A tyrosine on a helix, in a patch of leucines and alanines bordered by acidic side chains, marks the site considered here on a DUF4065 domain-containing protein from Micrococcales. All structures and binding effects described are computed, not measured.

Target sequence: MESPEFDVDDAIVLLLGSEPGQQERRGEIRGITRLEKLVFLMDKETSAEEYFTEDPEFEAYNFGPFSSKVYKAVDTLVEAGLVEDSAQLSRTDDDMWESEKLIGGDDESNAFRTRNFRLTPLGEEYFDALQQELPAKLLQQTQKLRKQFSGWPLRDLVRYVYQKYESYTSKSLIRDDILGPRRI

Starting minibinder, 66 residues: SLKDYPDPVLAFRLGKRLLKIGGLSDEEIKREVEEHAKANGITDKETIEKSVVSMIRFVRKVEAMQ

Predicted starting complex, target first:
């Protein structure tokens, strides 16, 4: 099988390497929840779904659309040396660091930290190769998506996902907080 | 982790393929790396040996995370 594969880890690298909007650095994305929602939007709003060799398998979960494949892909990229995963001191944002604590598994070790993801020099080489291999349409769409969404306040990004993809909110612990109370 | 490889695209994709197969011994991983290197024109013995070591370590580390 010599055809190019396109997996969730490739999508993550594309997102990291794409030019962001203002107030962000290319090569860097702050927070696993932000990253996951961006991959979700790639799957739903770009041609990426045509190229995934395996379904990302997003499902409704505690903070909206969730894919264990995103988490595994990040860890694999870090182990391969393509992505650097560093903790950053978080602000007490009302909806985000709690989410990353729950997703990260250990409440005590992650109380006020955000995982920050950055392409390493090796990851930049991999990104450059993807730019040469992947369809121009996908690259252009990913670029537009990153510029449009990646710099949003995380709460606004989550709200957009919840409003547009409401079926993924059925198990959300924060649905009413994000969308407003239906009765409150 | 895979920085000893001459081509990060080839290295990472090989590593993912080996992980999907699963259950490979160190010797089987070595054979896969050596065959892959030859197929891609990589003949330097030291480079191949480092690539084998790096790939085995990568595969075992990722398997341990899962």
């Amino acid at each position: 099988m010599e055809s190019p594969e396109f997996d969730v880890d490739d999508a993550i690298v594309l997102l990291l390497g794409s030019e962001p909007g203002q107030q962000e650095r290319r090569g860097e994305i702050r927070g696993i929840t932000r990253l996951e929602k961006l991959v979700f939007l790639m799957d739903k709003e770009t041609s990426a779904e045509e190229y995934f060799t395996e379904d990302p398998e997003f499902e409704a979960y505690n903070f909206g659309p969730f894919s264990s494949k995103v988490y595994k892909a990040v860890d694999t990229l870090v182990e391969a040396g393509l992505v650097e995963d560093s903790a950053q001191l978080s602000r007490t944002d009302d909806d985000m660091w709690e989410s990353e604590k729950l997703i990260g598994g250990d409440d005590e070790s992650n109380a006020f930290r955000t995982r920050n993801f950055r392409l390493t020099p090796l990851g930049e080489e991999y990104f450059d190769a993807l730019q040469q291999e992947l369809p121009a349409k996908l690259l252009q769409q990913t670029q537009k998506l990153r510029k449009q969404f990646s710099g949003w306040p995380l709460r606004d990004l989550v709200r957009y996902v919840y409003q547009k993809y409401e079926s993924y909110t059925s198990k959300s612990l924060i649905r009413d907080d994000i969308l407003g109370p239906r009765r409150i | 982790s895979l920085k000893d490889y001459p081509d990060p695209v080839l290295a990472f994709r090989l590593g993912k393929r080996l992980l999907k197969i699963g259950g490979l011994s160190d010797e089987e991983i070595k054979r896969e790396v050596e065959e892959h290197a030859k197929a891609n024109g990589i003949t330097d013995k030291e480079t191949i040996e480092k690539s084998v070591v790096s790939m085995i370590r990568f595969v075992r580390k990722v398997e341990a995370m899962q």

In the starting complex, binder helix 1 sets V9 and F12 against this tyrosine, target Y126, while its R13, K16 and K20 pair with target carboxylates. Binder helix 3 lies along target T76, E79 and A80. Each mutant is built on and compared with the best design so far, called the parent.

In the K3→V/M65→N mutant, predicted recognition of the target is about equal to that of the parent. Binder V3 rests against target L122, which the lysine only grazes, but N65 gives up the methionine's contacts with target D75 and E79. The gain and loss may cancel, or both may be minor. The parent is kept.

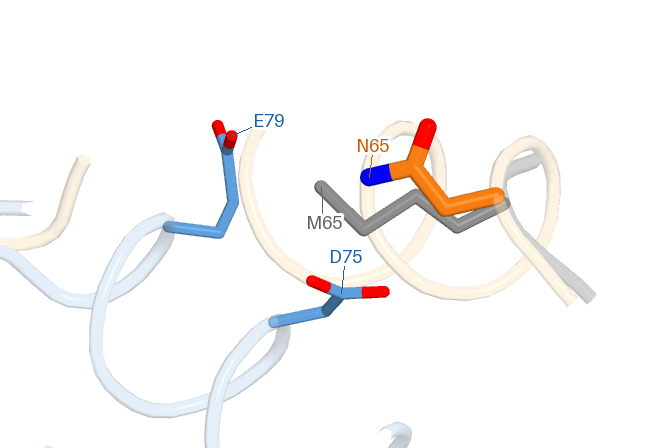
M65→N beside target D75 and E79, with the old side chain in gray, the new one in orange and target residues in blue. In every panel, a dashed line is a polar contact in that particular model; the text follows the consensus of the predictions, so the two can differ.

For S1→W/K20→Q, the model expects binding to fall steeply, and neither mutation is kept. Binder W1 lies against target A80 and hydrogen-bonds to its backbone, while binder L2 loses its own backbone bond there and gains contact with target L82. Neutral Q20 cannot replace the lysine's salt bridges to target E5, D7 and E54, a plausible source of the decline.

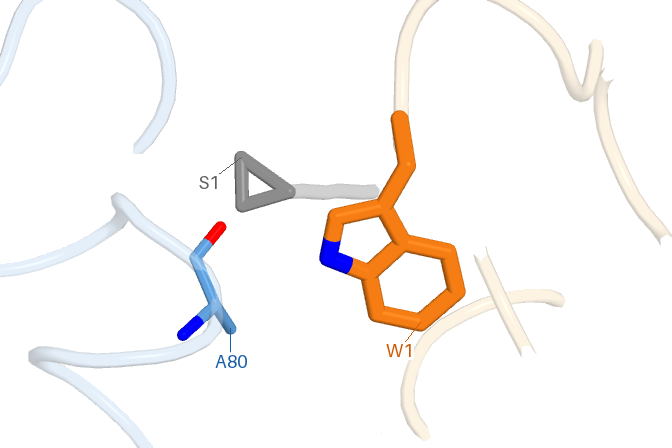
S1→W near target A80, with the old binder superposed on the new pose.

K16→M/K20→F seems, by prediction, to hurt binding severely and is discarded. Binder M16 touches target T76 instead of bridging to D7, D9 and D10, and F20 only brushes target E54. Binder F12 also loses contact with target T76. Hydrophobic side chains probably suit this acidic edge poorly because they leave its charges uncompensated.

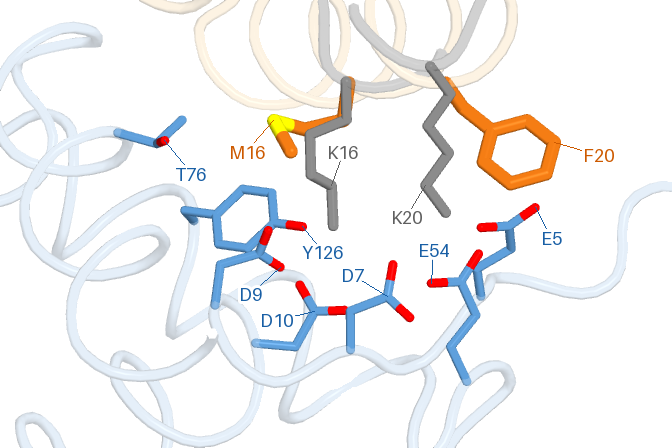
K16→M/K20→F among target residues including E5, D7, D9, D10, E54 and T76.

L2→W/K20→E is predicted to render the binder far less potent at binding the target, so the parent stands. Binder W2 still touches target A80 and bonds to its backbone, but E20 replaces the lysine's salt bridges with a negative charge close to target E54. Binder K16 loses target D10, while binder R13 gains bridges to target E5 and D10. These new pairings apparently cannot offset the charge reversal, though the tryptophan may also carry a cost.

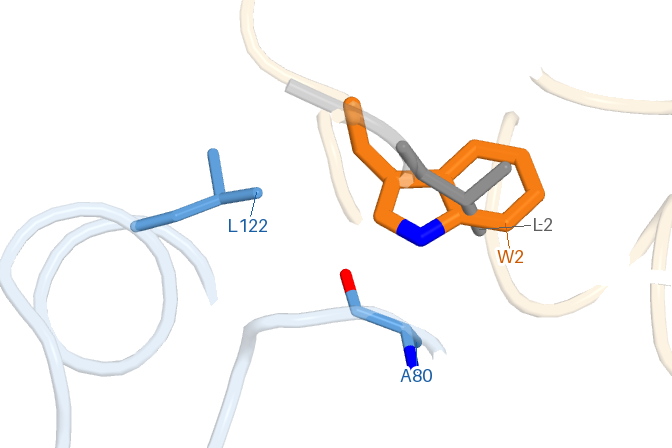
L2→W with target A80 and L122.

In the P8→L/F58→Y mutant, computed recognition is poorer than in the parent, which is retained. Binder L8 meets target L82 and Y126 in place of the proline's partners, L122 and E125. Binder Y58 keeps target E79 and A80 but loses T76, and binder K20 parts from target D7. Either mutation could disturb how the helices sit on the target.

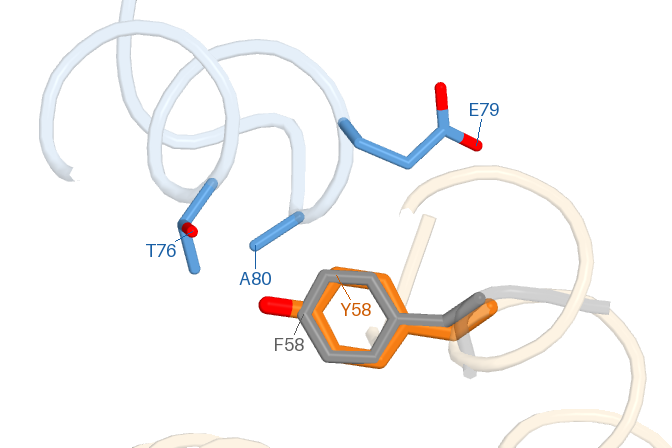
F58→Y with target T76, E79 and A80.

For K16→P/K61→R, binding is expected to drop sharply, and the pair is rejected. In the parent, binder K16 bridges to target D7, D9 and D10, and binder K61 leans on target E79. The mutant cannot be placed reliably, so its contacts are unknown. Proline removes both a charge and a backbone hydrogen-bond donor within helix 1, making it a likelier cause than the conservative arginine.

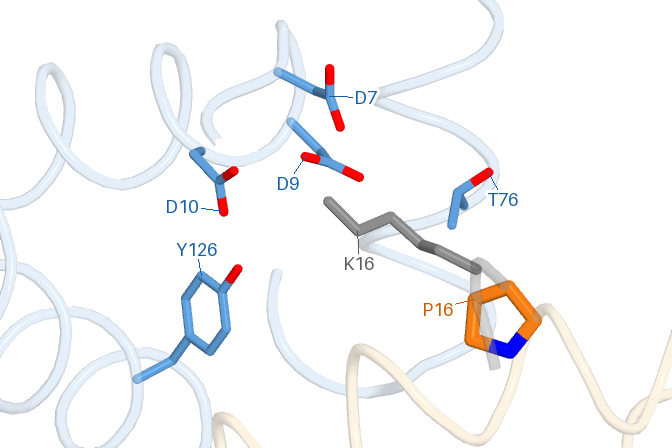
K16→P with target D7, D9, D10, T76 and Y126.

L2→D/F58→M appears in the model to weaken binding greatly and is not carried forward. Binder D2 has no lasting contact, whereas the leucine lies against target A80 and shares a backbone hydrogen bond with it. Binder M58 retains target E79 and A80 but not T76, and binder M65 slips off E79. Reduced nonpolar coverage and an added negative charge near an acidic surface may both contribute.

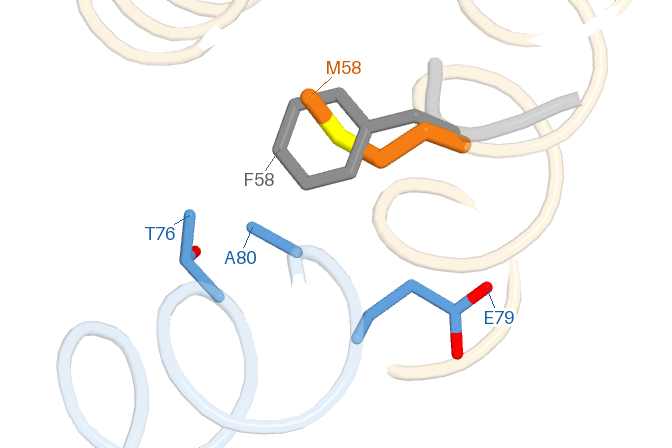
F58→M with target T76, E79 and A80.

R13→K/M65→F is predicted to make the binder more potent at binding the target, and this mutant becomes the parent. Binder K13 preserves the salt bridge to target E133 and adds contact with Y126. Binder F65 rests on target D75, without the methionine's contact with E79. Closer packing around the target tyrosine may help, as may a more rigid side chain at binder position 65, but the effects cannot be separated.

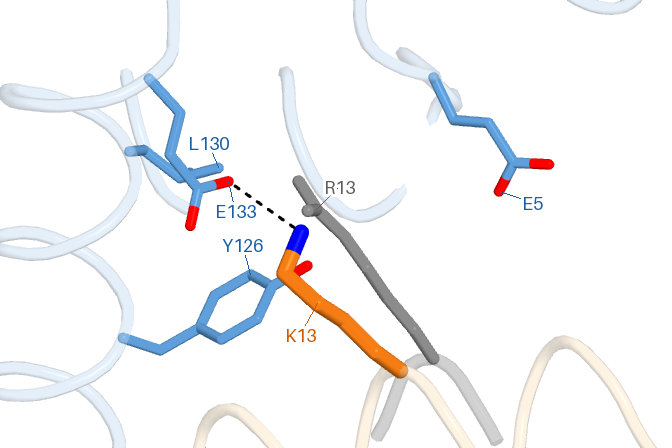
R13→K with target E5, Y126, L130 and E133.

In the F12→D/Q66→M mutant, predicted recognition is far poorer than in the new parent, and both mutations are dropped. The parent's F12 nestles among target D9, T76, L77, A80, L82 and Y126, whereas its Q66 scarcely reaches target K72. No dependable binding geometry emerges for the mutant. The probable cause is the exchange of a central ring for a carboxylate, which is costly to bury in a largely nonpolar pocket.

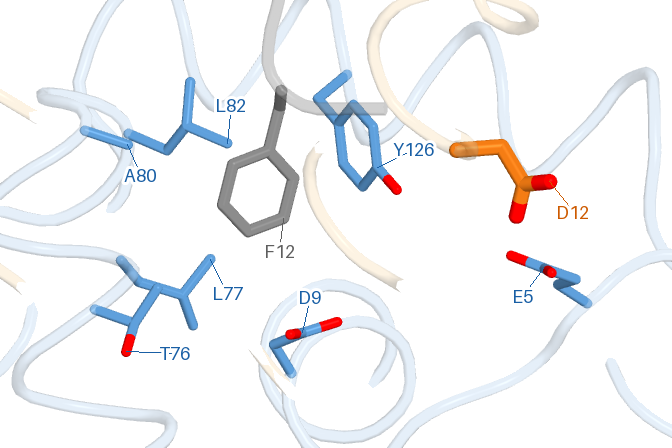
F12→D, overlaid on the earlier design's pose, among target residues including D9, T76, L77, A80, L82 and Y126.

For K16→R/K61→Y, the model expects binding to fall, leaving the parent in place. Binder R16 bridges to target D7, D9 and D10, adds E5 and hydrogen-bonds to Y126. Binder Y61 touches target E79 as the lysine does, and binder Q66 gains contact with target K72. These richer contacts do not explain the result, although removing a positive charge beside target E79 might matter.

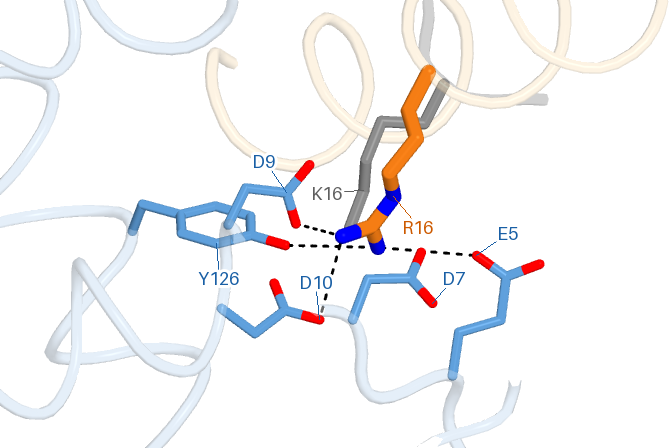
K16→R with target E5, D7, D9, D10 and Y126.

K13→Y/V62→N seems to reduce modelled binding by a wide margin and is set aside. Binder Y13 stays against target Y126 but forfeits the salt bridge to E133. Binder N62 touches and hydrogen-bonds to target T76 while losing the valine's contact with E79. The new bond may not repay the cost of stripping water from an amide, and the binder also has less positive charge to offer.

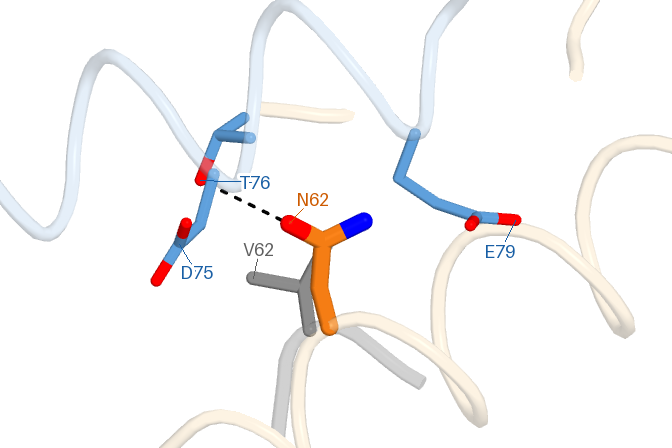
V62→N with target D75, T76 and E79.

V9→S/K20→L may, by computation, render the binder less potent at binding the target, so the parent is unchanged. Binder S9 keeps target Y126 but no longer reaches A129. Binder L20 merely skims target E54, where the parent's lysine bridges to E5 and D7. Lost nonpolar contact and lost charge pairing are both plausible causes.

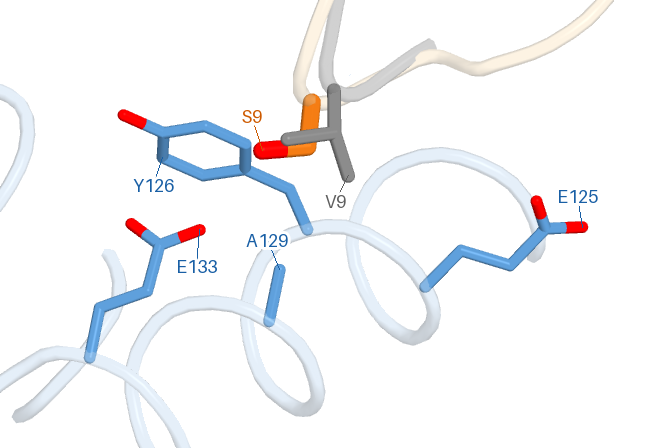
V9→S with target E125, Y126, A129 and E133.

In the P8→Y/V9→L mutant, computed recognition is much poorer than in the parent, and neither mutation is adopted. Binder Y8 contacts target L122 and E125 just as the proline does, and L9 adds target E133 to the valine's Y126 and A129. The contacts offer no clear explanation. Since P8→L also occurs in a poorer mutant, proline may help shape the start of helix 1.

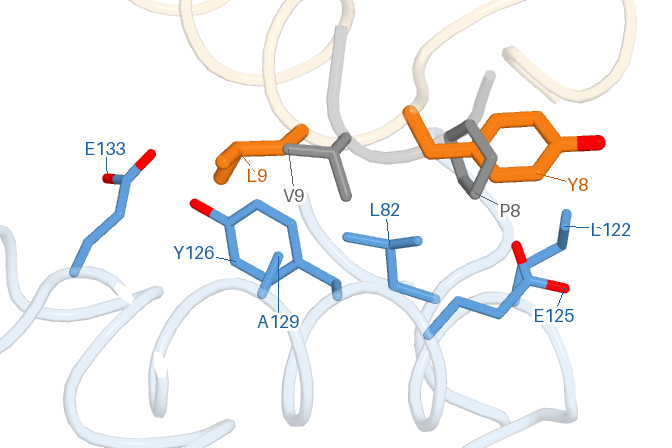
P8→Y/V9→L with target L82, L122, E125, Y126, A129 and E133.

For F58→E/V62→L, binding is expected to decline steeply, and the parent is kept. Binder E58 hardly meets target E79 and A80, which the phenylalanine covers along with T76. Binder L62 contacts target E79 and A80 instead of T76 and E79. The binder's N terminus also lets go, with S1 and L2 losing their backbone bonds to target E79 and A80, respectively. A carboxylate facing target E79, together with altered packing, probably unsettles this flank.

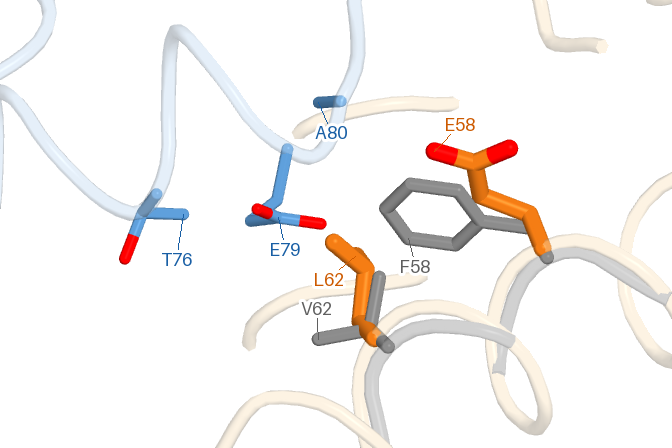
F58→E/V62→L near target T76, E79 and A80, with the old binder superposed on the new pose.

V9→Y/A37→L seems, by prediction, to help binding, and both mutations are carried forward. Binder Y9 keeps target Y126 and A129 and extends to L130 and E133. Binder K13 leaves target E133 for a salt bridge with D10 and hydrogen bonds to Y126 and the E5 backbone. The broader ring and redirected lysine plausibly account for the gain. Binder position 37, in helix 2, has no persistent target contact with either side chain, but an effect through the fold cannot be excluded.

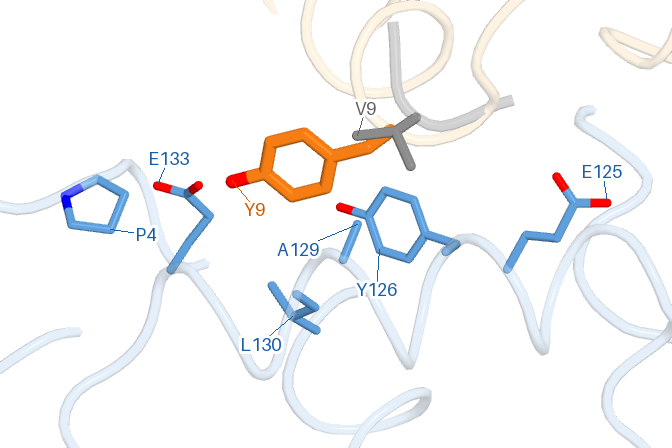
V9→Y with target P4, E125, Y126, A129, L130 and E133.

The best design overall is V9→Y/R13→K/A37→L/M65→F, which has a confidently modelled interface and is predicted to bind better than the starting minibinder.

Final sequence: SLKDYPDPYLAFKLGKRLLKIGGLSDEEIKREVEEHLKANGITDKETIEKSVVSMIRFVRKVEAFQ

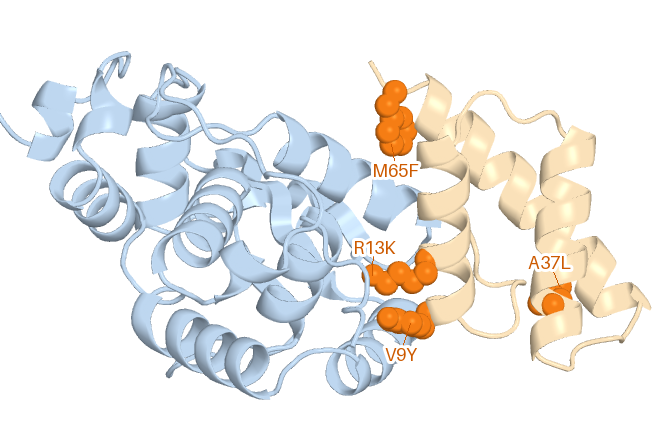
The whole final complex, with the target in pale blue, the binder in pale orange and side chains that differ from the start as orange spheres.

The predictions favor a binder that covers the target's nonpolar patch with aromatic rings and meets its acidic edge with positive charge. On binder helix 1, F12 fills the pocket lined by target L77, A80, L82 and Y126, Y9 spans target Y126, A129, L130 and E133, and P8 sits against target L122 and E125. Lysines at binder positions 13, 16 and 20 engage target E5, D7, D9 and D10. On the other flank, the favored binder has nonpolar F58 and V62 over target T76 and E79, K61 beside target E79, F65 at target D75, and backbone bonds from S1 and L2 to target E79 and A80.

The predictions disfavor acidic residues at binder positions 2, 12, 20 and 58, loss of positive charge at 13, 16, 20 or 61, small polar residues at 9 or 62, replacement of P8, and proline in the middle of helix 1. Because every mutant carries a pair of mutations, each of these preferences is an inference, and added contacts alone do not ensure better predicted binding.